Designing a minibinder against a flavodoxin-like domain-containing protein

The target is a flavodoxin-like domain-containing protein from the Terrabacteria group.

Target sequence: MKKMLVVYYSWSNGNTKRIAEQLTNGTGADIARIETAEPYSGSHEDVVEQGKREVEAGFMPQINPISVNLADYDVIAIGTPTWWYTMAPAVLTFLTTNDFTGKTVIPFMTNGGWPGHVIKDMKENCKGAAFAHEMQIQFDSKGKDHLETSEEVITEWIGQINTDINK

Starting minibinder sequence: GLVELLEEIIEKVGSDPEVRKHGKAALAAAKDPKVSANELFKRLVKANQALARHYAKSKGGNRATAKEELDKLSFVVQLLDMRQ

In silico complex, binder last:
């Protein structure tokens, strides 16, 4: 049996957190949240504007240490919302400051209907990783709790991951 | 607002047939209260993609106009998408 961790960043409506928790509950994985040392503040519009500047600059905000040791895990699922067509800047920090040699990474992302190049960018920044079971999850562009990707697709995704980690 | 922005895009960049097509589809969706938020978002994304492709091939003064409109529409798309 392989030991699994779910690591995620989530902001605004918490949709990425919801998927991370669903994956964790379905697999029995451990879970860790990525947190920026300095939280985003201001209006939603202020954060969208700051996100633009950070993404365009390739900025890597300082993040708090996660509460677990990545060396203890064989499989790491990594979740991000979509910010300006790519991963959230905090996720870029997490990927670039860790070594994934010998690990299988499962990249997943949430979006409102435009996946951009999130998964591609995540894969390019995971040093040493093998990849499996990548997943794009779509939510309603206005609703924080309206999942457009069917629950059946998510259940199948989790089931495939369970099969692999339990072999 | 969004209707005025889409009208501006069509006026200033609608000589590009893809921008005109997708801009008009998004405008129609923005004006129709029966069109779902998700359908409106899909049309906004398509308009944004068309505008980005136009910008990529633009030169001279047309490039500055295309950039300005692309930035405005991209911000609207991200206001909606970053809620995830």
């Amino acid at each position: 049996m392989k030991k699994m961790l779910v690591v995620y960043y989530s902001w605004s409506n918490g949709n990425t957190k919801r998927i991370a928790e669903q994956l964790t509950n379905g697999t029995g994985a451990d879970i860790a949240r990525i947190e920026t040392a300095e939280p985003y503040s201001g209006s939603h519009e202020d954060v969208v504007e700051q996100g633009k500047r950070e993404v365009e600059a390739g900025f890597m905000p300082q993040i708090n240490p996660i509460s677990v040791n990545l060396a203890d895990y064989d499989v790491i699922a990594i979740g991000t919302p979509t910010w300006w067509y790519t991963m959230a800047p905090a996720v870029l920090t997490f990927l670039t400051t860790n070594d994934f040699t010998g690990k299988t990474v499962i990249p997943f992302m949430t979006n409102g209907g435009w996946p951009g190049h999130v998964i591609k960018d995540m894969k390019e920044n995971c040093k040493g990783a093998a990849f499996a079971h990548e997943m794009q999850i779509q939510f309603d562009s206005k609703g924080k709790d309206h999942l457009e990707t069917s629950e059946e697709v998510i259940t199948e995704w989790i089931g495939q991951i369970n099969t692999d980690i339990n072999k | 607002g969004l209707v005025e922005l889409l009208e501006e895009i069509i006026e200033k960049v609608g000589s590009d047939p893809e921008v005109r097509k997708h801009g008009k589809a998004a405008l129609a969706a923005a004006k129709d209260p029966k069109v779902s938020a998700n359908e409106l978002f899909k049309r906004l994304v398509k308009a944004n993609q068309a505008l980005a492709r136009h910008y990529a091939k633009s030169k001279g003064g047309n490039r500055a106009t295309a950039k300005e409109e692309l930035d405005k529409l991209s911000f609207v798309v991200q206001l909606l998408d970053m809620r995830q």

Every structure and every effect on binding described here is a computational prediction, not a measurement.

Round 1 makes the replacement p.Gln78Trp in the starting design, which serves as the baseline. In the binder's helix 4, Gln78 lies against target Trp84 and hydrogen-bonds to its backbone. The replacement is predicted to be harmful. The variant cannot be placed reliably on the target, but a bulky indole probably cannot reproduce the amide's hydrogen bond in the same space.

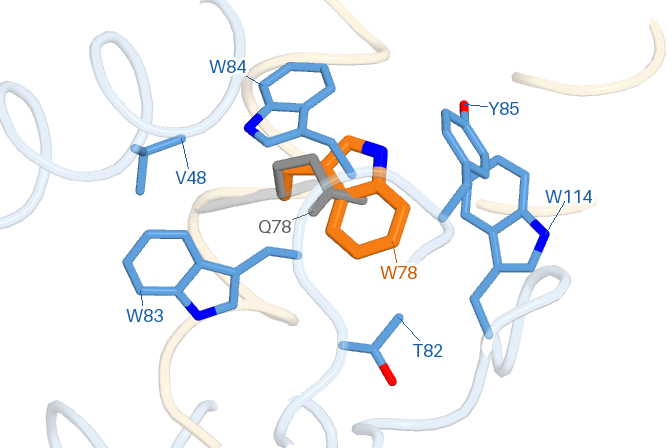
The replacement p.Gln78Trp near target Trp83, Trp84 and Tyr85, with the old side chain gray, the new one orange and target residues blue. In every panel, a dashed line is a polar contact in that particular model; a bond that most other predictions lack is treated as absent in the text.

Round 2 combines p.Asn38Asp, p.Phe41Leu, p.Arg83His and p.Gln84Tyr. In helix 3, Asn38 touches target Glu148, and Phe41 covers target Gly112, Gly113 and Ser141. In the binder's tail, Arg83 rests on target His44 and bonds through its backbone to Ser12 and Asn13, while Gln84 hydrogen-bonds to target Asn15 and Asp140. The set is predicted to be very harmful. No dependable pose emerges, though an acid beside target Glu148 and the loss of the terminal amide are plausible costs.

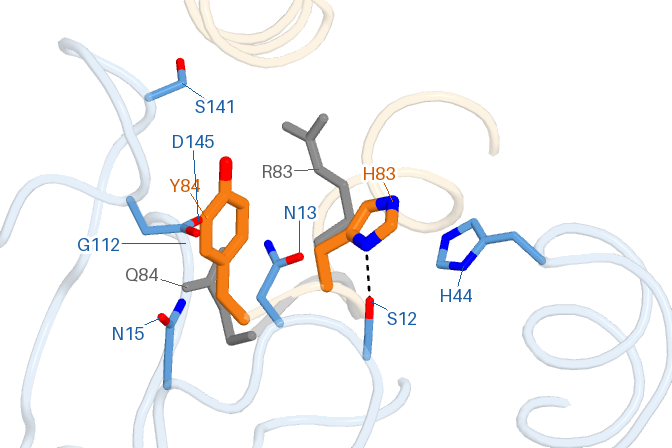
The replacements p.Gln84Tyr and p.Arg83His near target Ser12, Asn13, Asn15 and His44.

Round 3 tries p.Lys42Thr, p.Phe75Leu and p.Arg83Pro. Lys42 only grazes target Gln138, Phe75 sits on target Glu45, Val48, Glu49 and Trp84, and Arg83 holds the tail by target Ser12 and Asn13. Together they are predicted to be harmful, and the binding mode is uncertain. Proline restricts the backbone and removes its NH, which may disturb the tail, but its effect is not isolated.

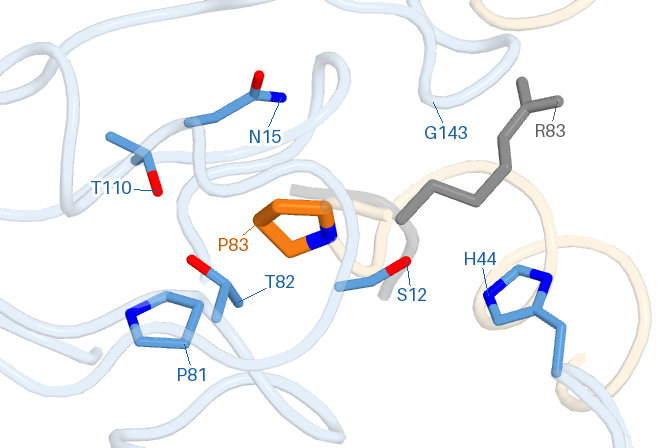
The replacement p.Arg83Pro near target Ser12, Asn15 and His44.

In round 4, p.Phe41Thr, p.Phe75Ile and p.Arg83Tyr alter the residues lying on the target's glycine pair, Val48 and His44, respectively. The prediction is that they are very harmful. The modelled placement is unreliable. Threonine and isoleucine are shorter than phenylalanine and branch near the backbone, so they may cover these surfaces poorly.

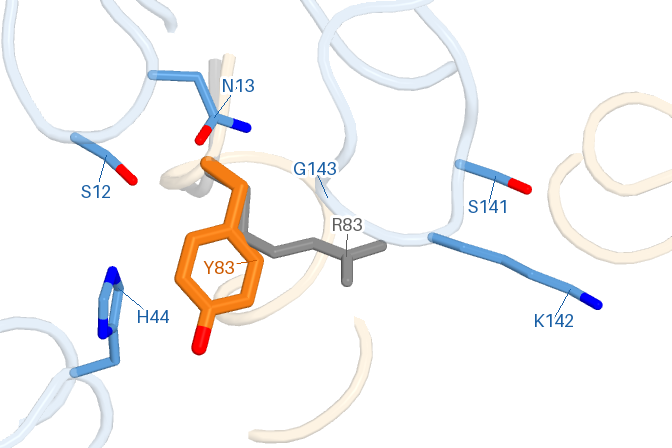
The replacement p.Arg83Tyr near target Ser12, Asn13 and His44.

Round 5 introduces p.Gln78Pro, p.Asp81Asn and p.Arg83Met. Gln78 and Asp81 hydrogen-bond to the backbone of target Trp84 and Gly112, respectively, and Arg83 leans on target His44. This combination is predicted to be very harmful and yields no trustworthy pose. Proline is a natural suspect, since it gives up the side-chain bond and tends to break helices, but the three effects cannot be separated.

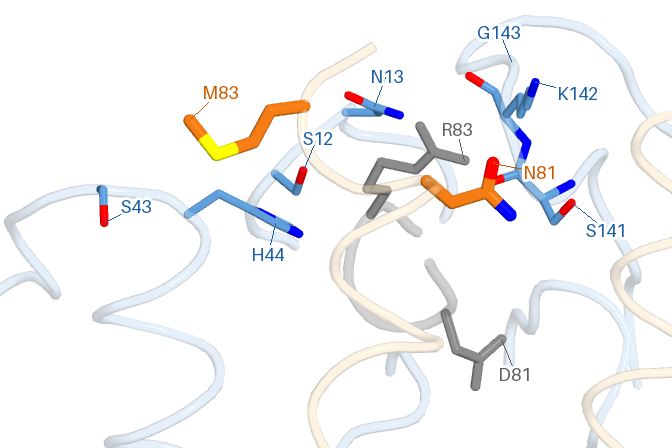
The replacements p.Arg83Met and p.Asp81Asn, laid onto the baseline's pose, near target Ser12, Asn13, His44 and Ser141.

Round 6 tests p.Phe41Met alone, at the ring covering target Gly112, Gly113 and Ser141. On this baseline it is predicted to be harmful. Without a credible pose, there are no contacts to explain why.

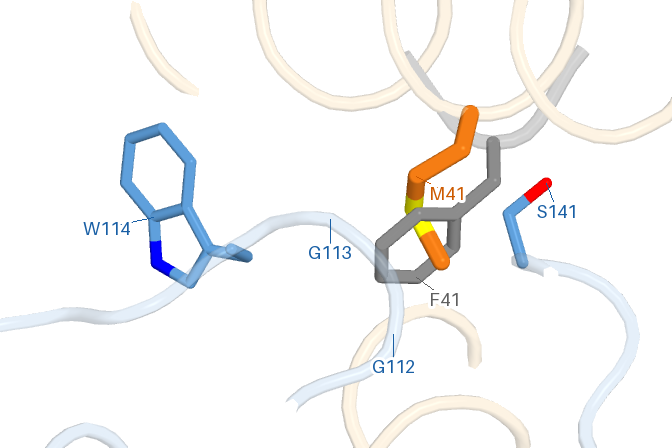
The replacement p.Phe41Met near target Gly112, Gly113, Trp114 and Ser141.

Round 7 brings p.Ala37Asp, p.Gln49Met, p.Phe75Met and p.Leu80Arg. Ala37 touches target Lys142 and bonds through its backbone to Ser141, which Leu80 just brushes. Gln49 lies on target Trp114, and Phe75 on the patch around target Val48. The four are predicted to be very helpful and become part of the baseline. Asp37 forms a salt bridge with target Lys142, and Arg80 also reaches that lysine. Met49 stays on target Trp114, while Met75 keeps target Glu45, Val48 and Glu49 but leaves Trp84. Better pairing with the target's exposed, polar Ser141 loop is a likely reason, although no single replacement can be credited.

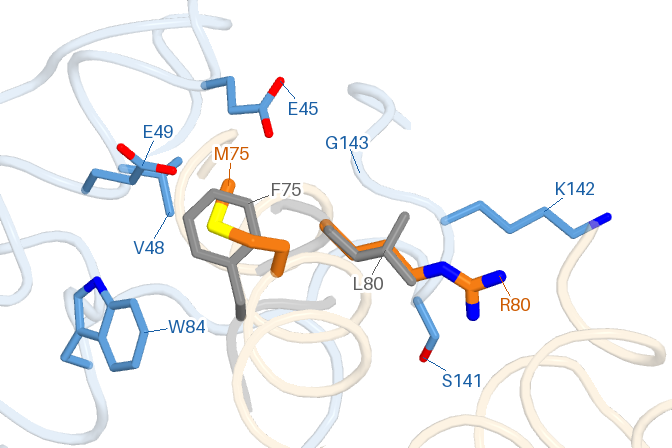
The replacements p.Phe75Met and p.Leu80Arg near target Glu45, Val48, Glu49, Ser141 and Lys142.

Round 8 applies p.Met49Gln and p.Met75Phe, which restore starting residues, along with p.Asp81Asn. The methionines touch target Trp114 and the Val48 patch, and Asp81 bonds to the backbone of target Gly112. The result is predicted to be helpful and is carried forward, so the baseline now differs from the start by Asp37, Arg80 and Asn81. Positions 49 and 75 keep their partners. Asn81 hydrogen-bonds to the backbone of target Gly112, Gly113 and Trp114 and lies against that tryptophan. A neutral amide can both donate and accept hydrogen bonds, which probably suits this loop better than a carboxylate, though the reversions may contribute.

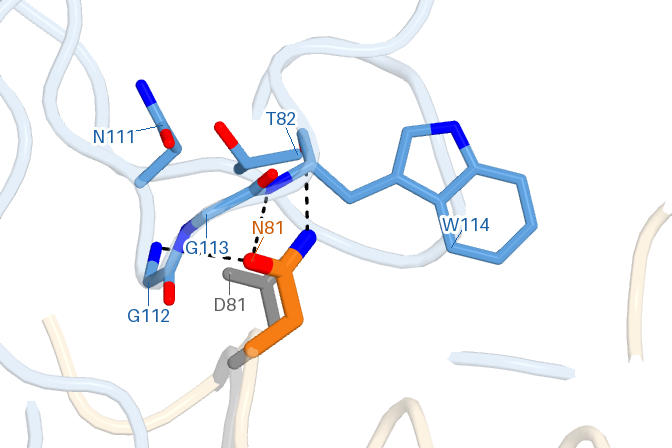
The replacement p.Asp81Asn near target Asn111, Gly112, Gly113 and Trp114.

Round 9 makes p.Lys57Arg in helix 3, where the lysine has no lasting contact with the target. It is predicted to be harmless, with no real gain, and is not kept. Arginine also stays clear of the target and preserves the charge, which probably explains the indifference.

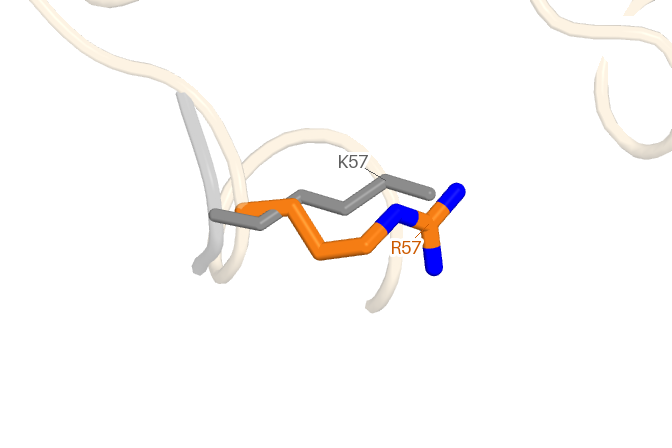
The replacement p.Lys57Arg, with no target residue close enough to be drawn.

In round 10, p.Arg80Glu reverses the charge of a side chain resting on target Ser141. This is predicted to be very harmful. Glu80 touches target Ser141 and Lys142, but binder Asp37 loses its bonds to both, and Asn81 loses its bond to target Gly113. The new acid may compete with Asp37 for the lysine and add unwelcome negative charge near a loop that already carries target Asp140.

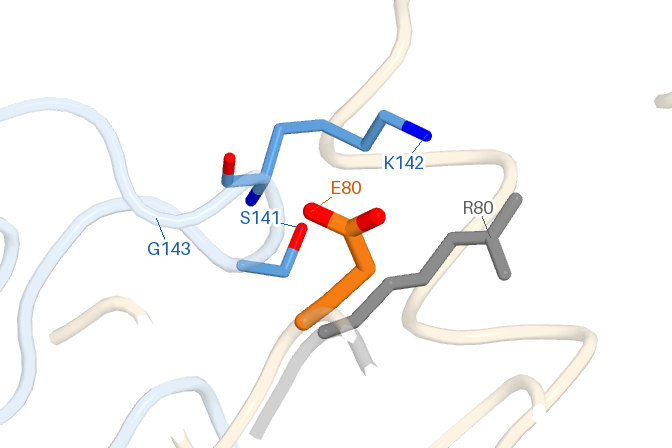
The replacement p.Arg80Glu near target Ser141, Lys142 and Gly143.

Round 11 combines p.Ser74Asp, p.Leu79Arg, p.Met82Tyr and p.Arg83Leu. Ser74 touches target Trp84, Leu79 lies on target Glu45 and Val48, Met82 sits among target Trp11, Val47, Val48 and Trp83, and Arg83 contacts target Ser12, Asn13, His44 and Gly143. The group is predicted to be very harmful. New bonds do form, from Asp74 to target Tyr85, Arg79 to target Glu45, and Tyr82 to the backbone of target Val47. However, Arg79 leaves target Val48, Leu83 lacks the tail's bonds to target Ser12 and Asn13, and Gln78 loses its bond to target Trp84. The added polar contacts apparently do not repay the disturbed fit.

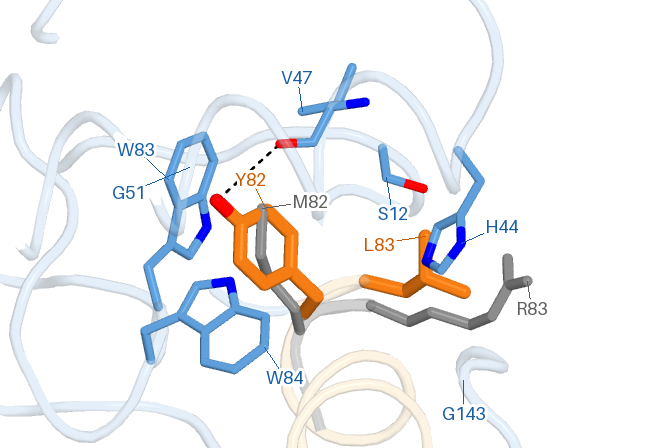
The replacements p.Met82Tyr and p.Arg83Leu near target His44, Val47, Trp83 and Trp84.

Round 12 tries p.Ser74Asp with p.Phe75Ala and p.Val77Thr. The old residues meet target Trp84, the Val48 patch and Trp114, respectively. These replacements are predicted to be very harmful. Asp74 again bonds to target Tyr85 and Thr77 stays on target Trp114, but Ala75 hardly reaches the surface the ring covered. Bonds from the binder to target His44, Gly113 and Ser141 also disappear. Lost packing at position 75 is a likely cause, though Asp74, shared with round 11, may also cost something.

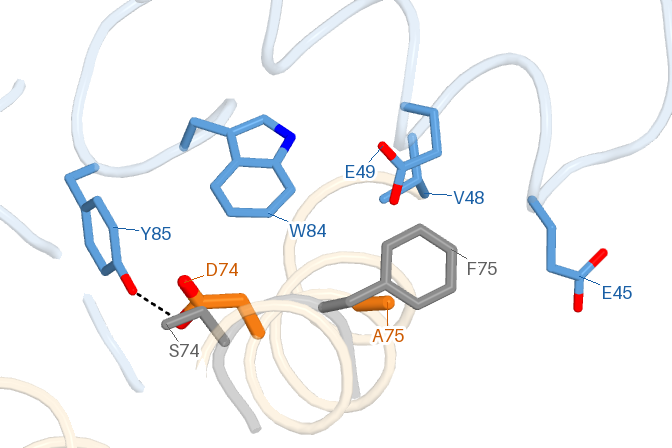
The replacements p.Phe75Ala and p.Ser74Asp near target Glu45, Val48, Glu49, Trp84 and Tyr85.

Round 13 repeats p.Phe41Met on the current baseline, where the ring touches target Gly112, Gly113, Trp114 and Ser141. Here it is predicted to be helpful, and Met41 joins the baseline. It keeps the glycines and the serine but no longer touches target Trp114. Binder Asp37 trades its salt bridge for side-chain hydrogen bonds to target Ser141, despite coming close to the like-charged Asp140. The contacts do not clearly explain the gain. Given round 6, methionine's value seems to depend on Asp37, Arg80 or Asn81 being present, perhaps because its flexibility lets these neighbours settle.

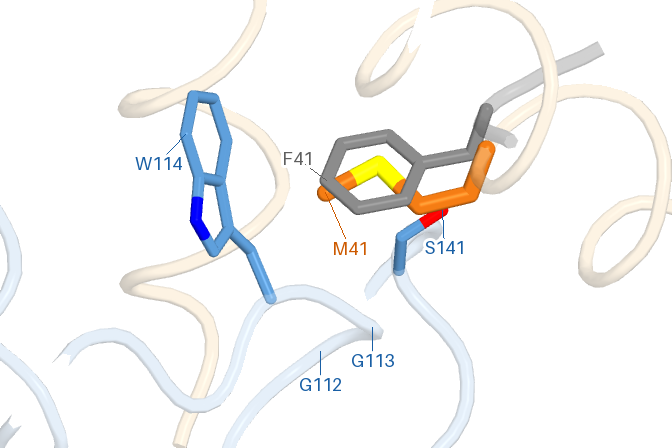
The replacement p.Phe41Met beside target Gly112, Gly113, Trp114 and Ser141.

Round 14 makes p.Leu79Ile. The leucine lies on target Glu45 and Val48 and bonds through its backbone to target His44. The swap is predicted to be harmless but no better, so leucine stays. Isoleucine retains all these contacts, suggesting that either hydrophobic shape fits.

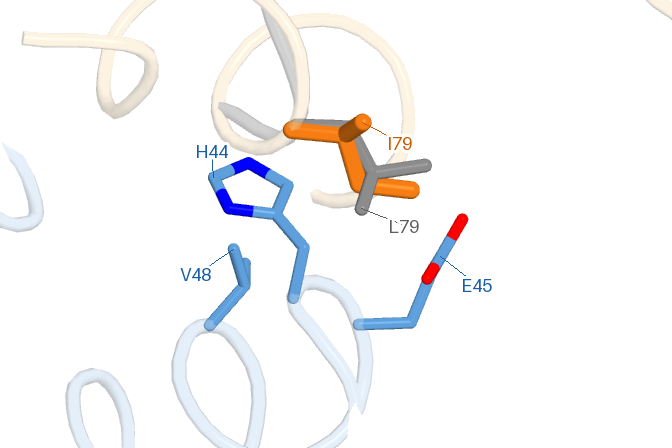
The replacement p.Leu79Ile near target His44, Glu45 and Val48.

Round 15 brings together p.Asn38Lys, p.Met41Ser and p.Leu79Asn. Asn38 bonds to target Gln138 and touches Glu148, Met41 covers the target's glycine pair, and Leu79 rests on target Glu45 and Val48. The trio is predicted to be very harmful. Lys38 and Ser41 make only glancing contact, and Asn79 adds a bond to target His44 but leaves Glu45. Binder Asn48 and Gln49 also come off target Trp114. Trading hydrophobic bulk for small polar groups probably loosens both helices on the target.

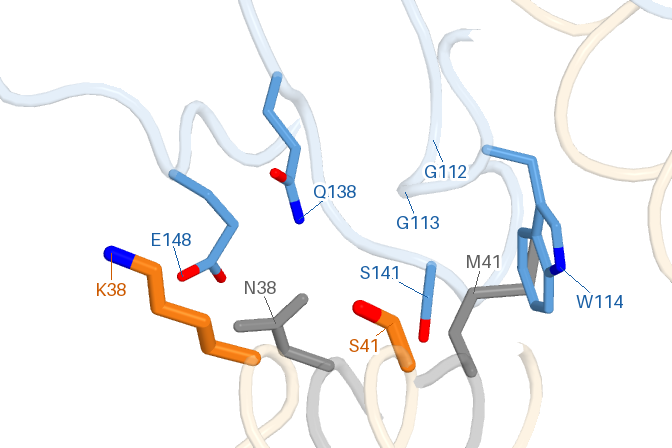
The replacements p.Met41Ser and p.Asn38Lys near target Gly112, Gly113, Gln138, Ser141 and Glu148.

Round 16 tests p.Val45His, at a helix 3 residue lying against target Trp114. The prediction marks it as very harmful. His45 keeps that contact and adds a hydrogen bond, but Asn38, Met41 and Gln49 lose their contacts with target Glu148, Gly112 and Trp114, respectively. The larger, polar ring probably nudges the helix out of position.

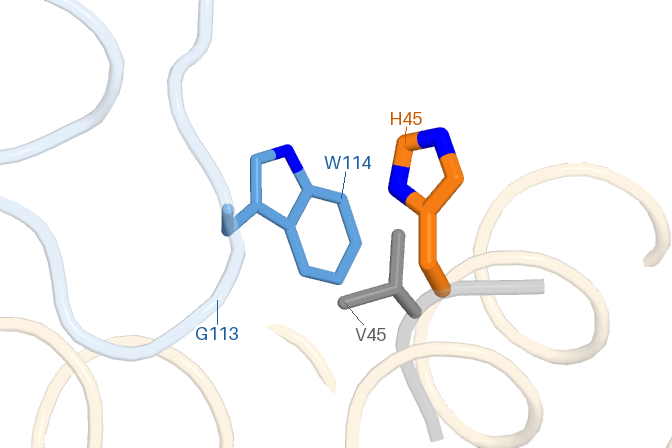
The replacement p.Val45His near target Gly113 and Trp114.

The best design overall comes from round 13 and carries p.Ala37Asp, p.Phe41Met, p.Leu80Arg and p.Asp81Asn. It is predicted to bind far better than the starting design, with a confidently modelled interface.

Final minibinder sequence: GLVELLEEIIEKVGSDPEVRKHGKAALAAAKDPKVSDNELMKRLVKANQALARHYAKSKGGNRATAKEELDKLSFVVQLRNMRQ

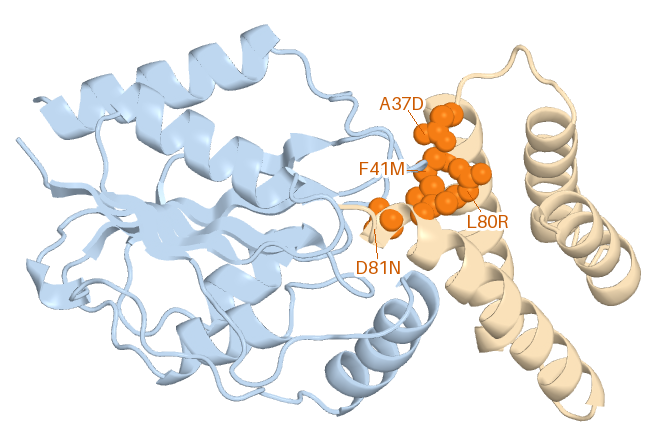
The final complex, with the target pale blue, the binder pale orange and the side chains that differ from the start as orange spheres.

Against this target, the predictions favor hydrophobic packing combined with well-placed hydrogen bonds. Around the target's Gly112 to Trp114 loop, they favor a compact nonpolar residue at binder position 45, asparagine at 81 and a sizeable hydrophobic residue at 41, where methionine is preferred only once Asp37, Arg80 and Asn81 are in place. The target's Ser141 loop is best served by Asp37 and Arg80, although the salt bridge to target Lys142 appears dispensable. On the surface around target Val48, Trp83 and Trp84, the favored binder residues are Phe75, leucine or isoleucine at 79, Met82 and the backbone-bonding Gln78. Arg83 and Gln84 are worth keeping in the tail, though neither is tested alone.

The predictions argue against glutamate at binder position 80, histidine at 45 and tryptophan at 78. On the weaker evidence of combined replacements, they also disfavor proline in helix 4, aspartate at 74, and small or polar residues at 41, 75 and 79. A new hydrogen bond or salt bridge is not expected to help if it displaces the packing around it.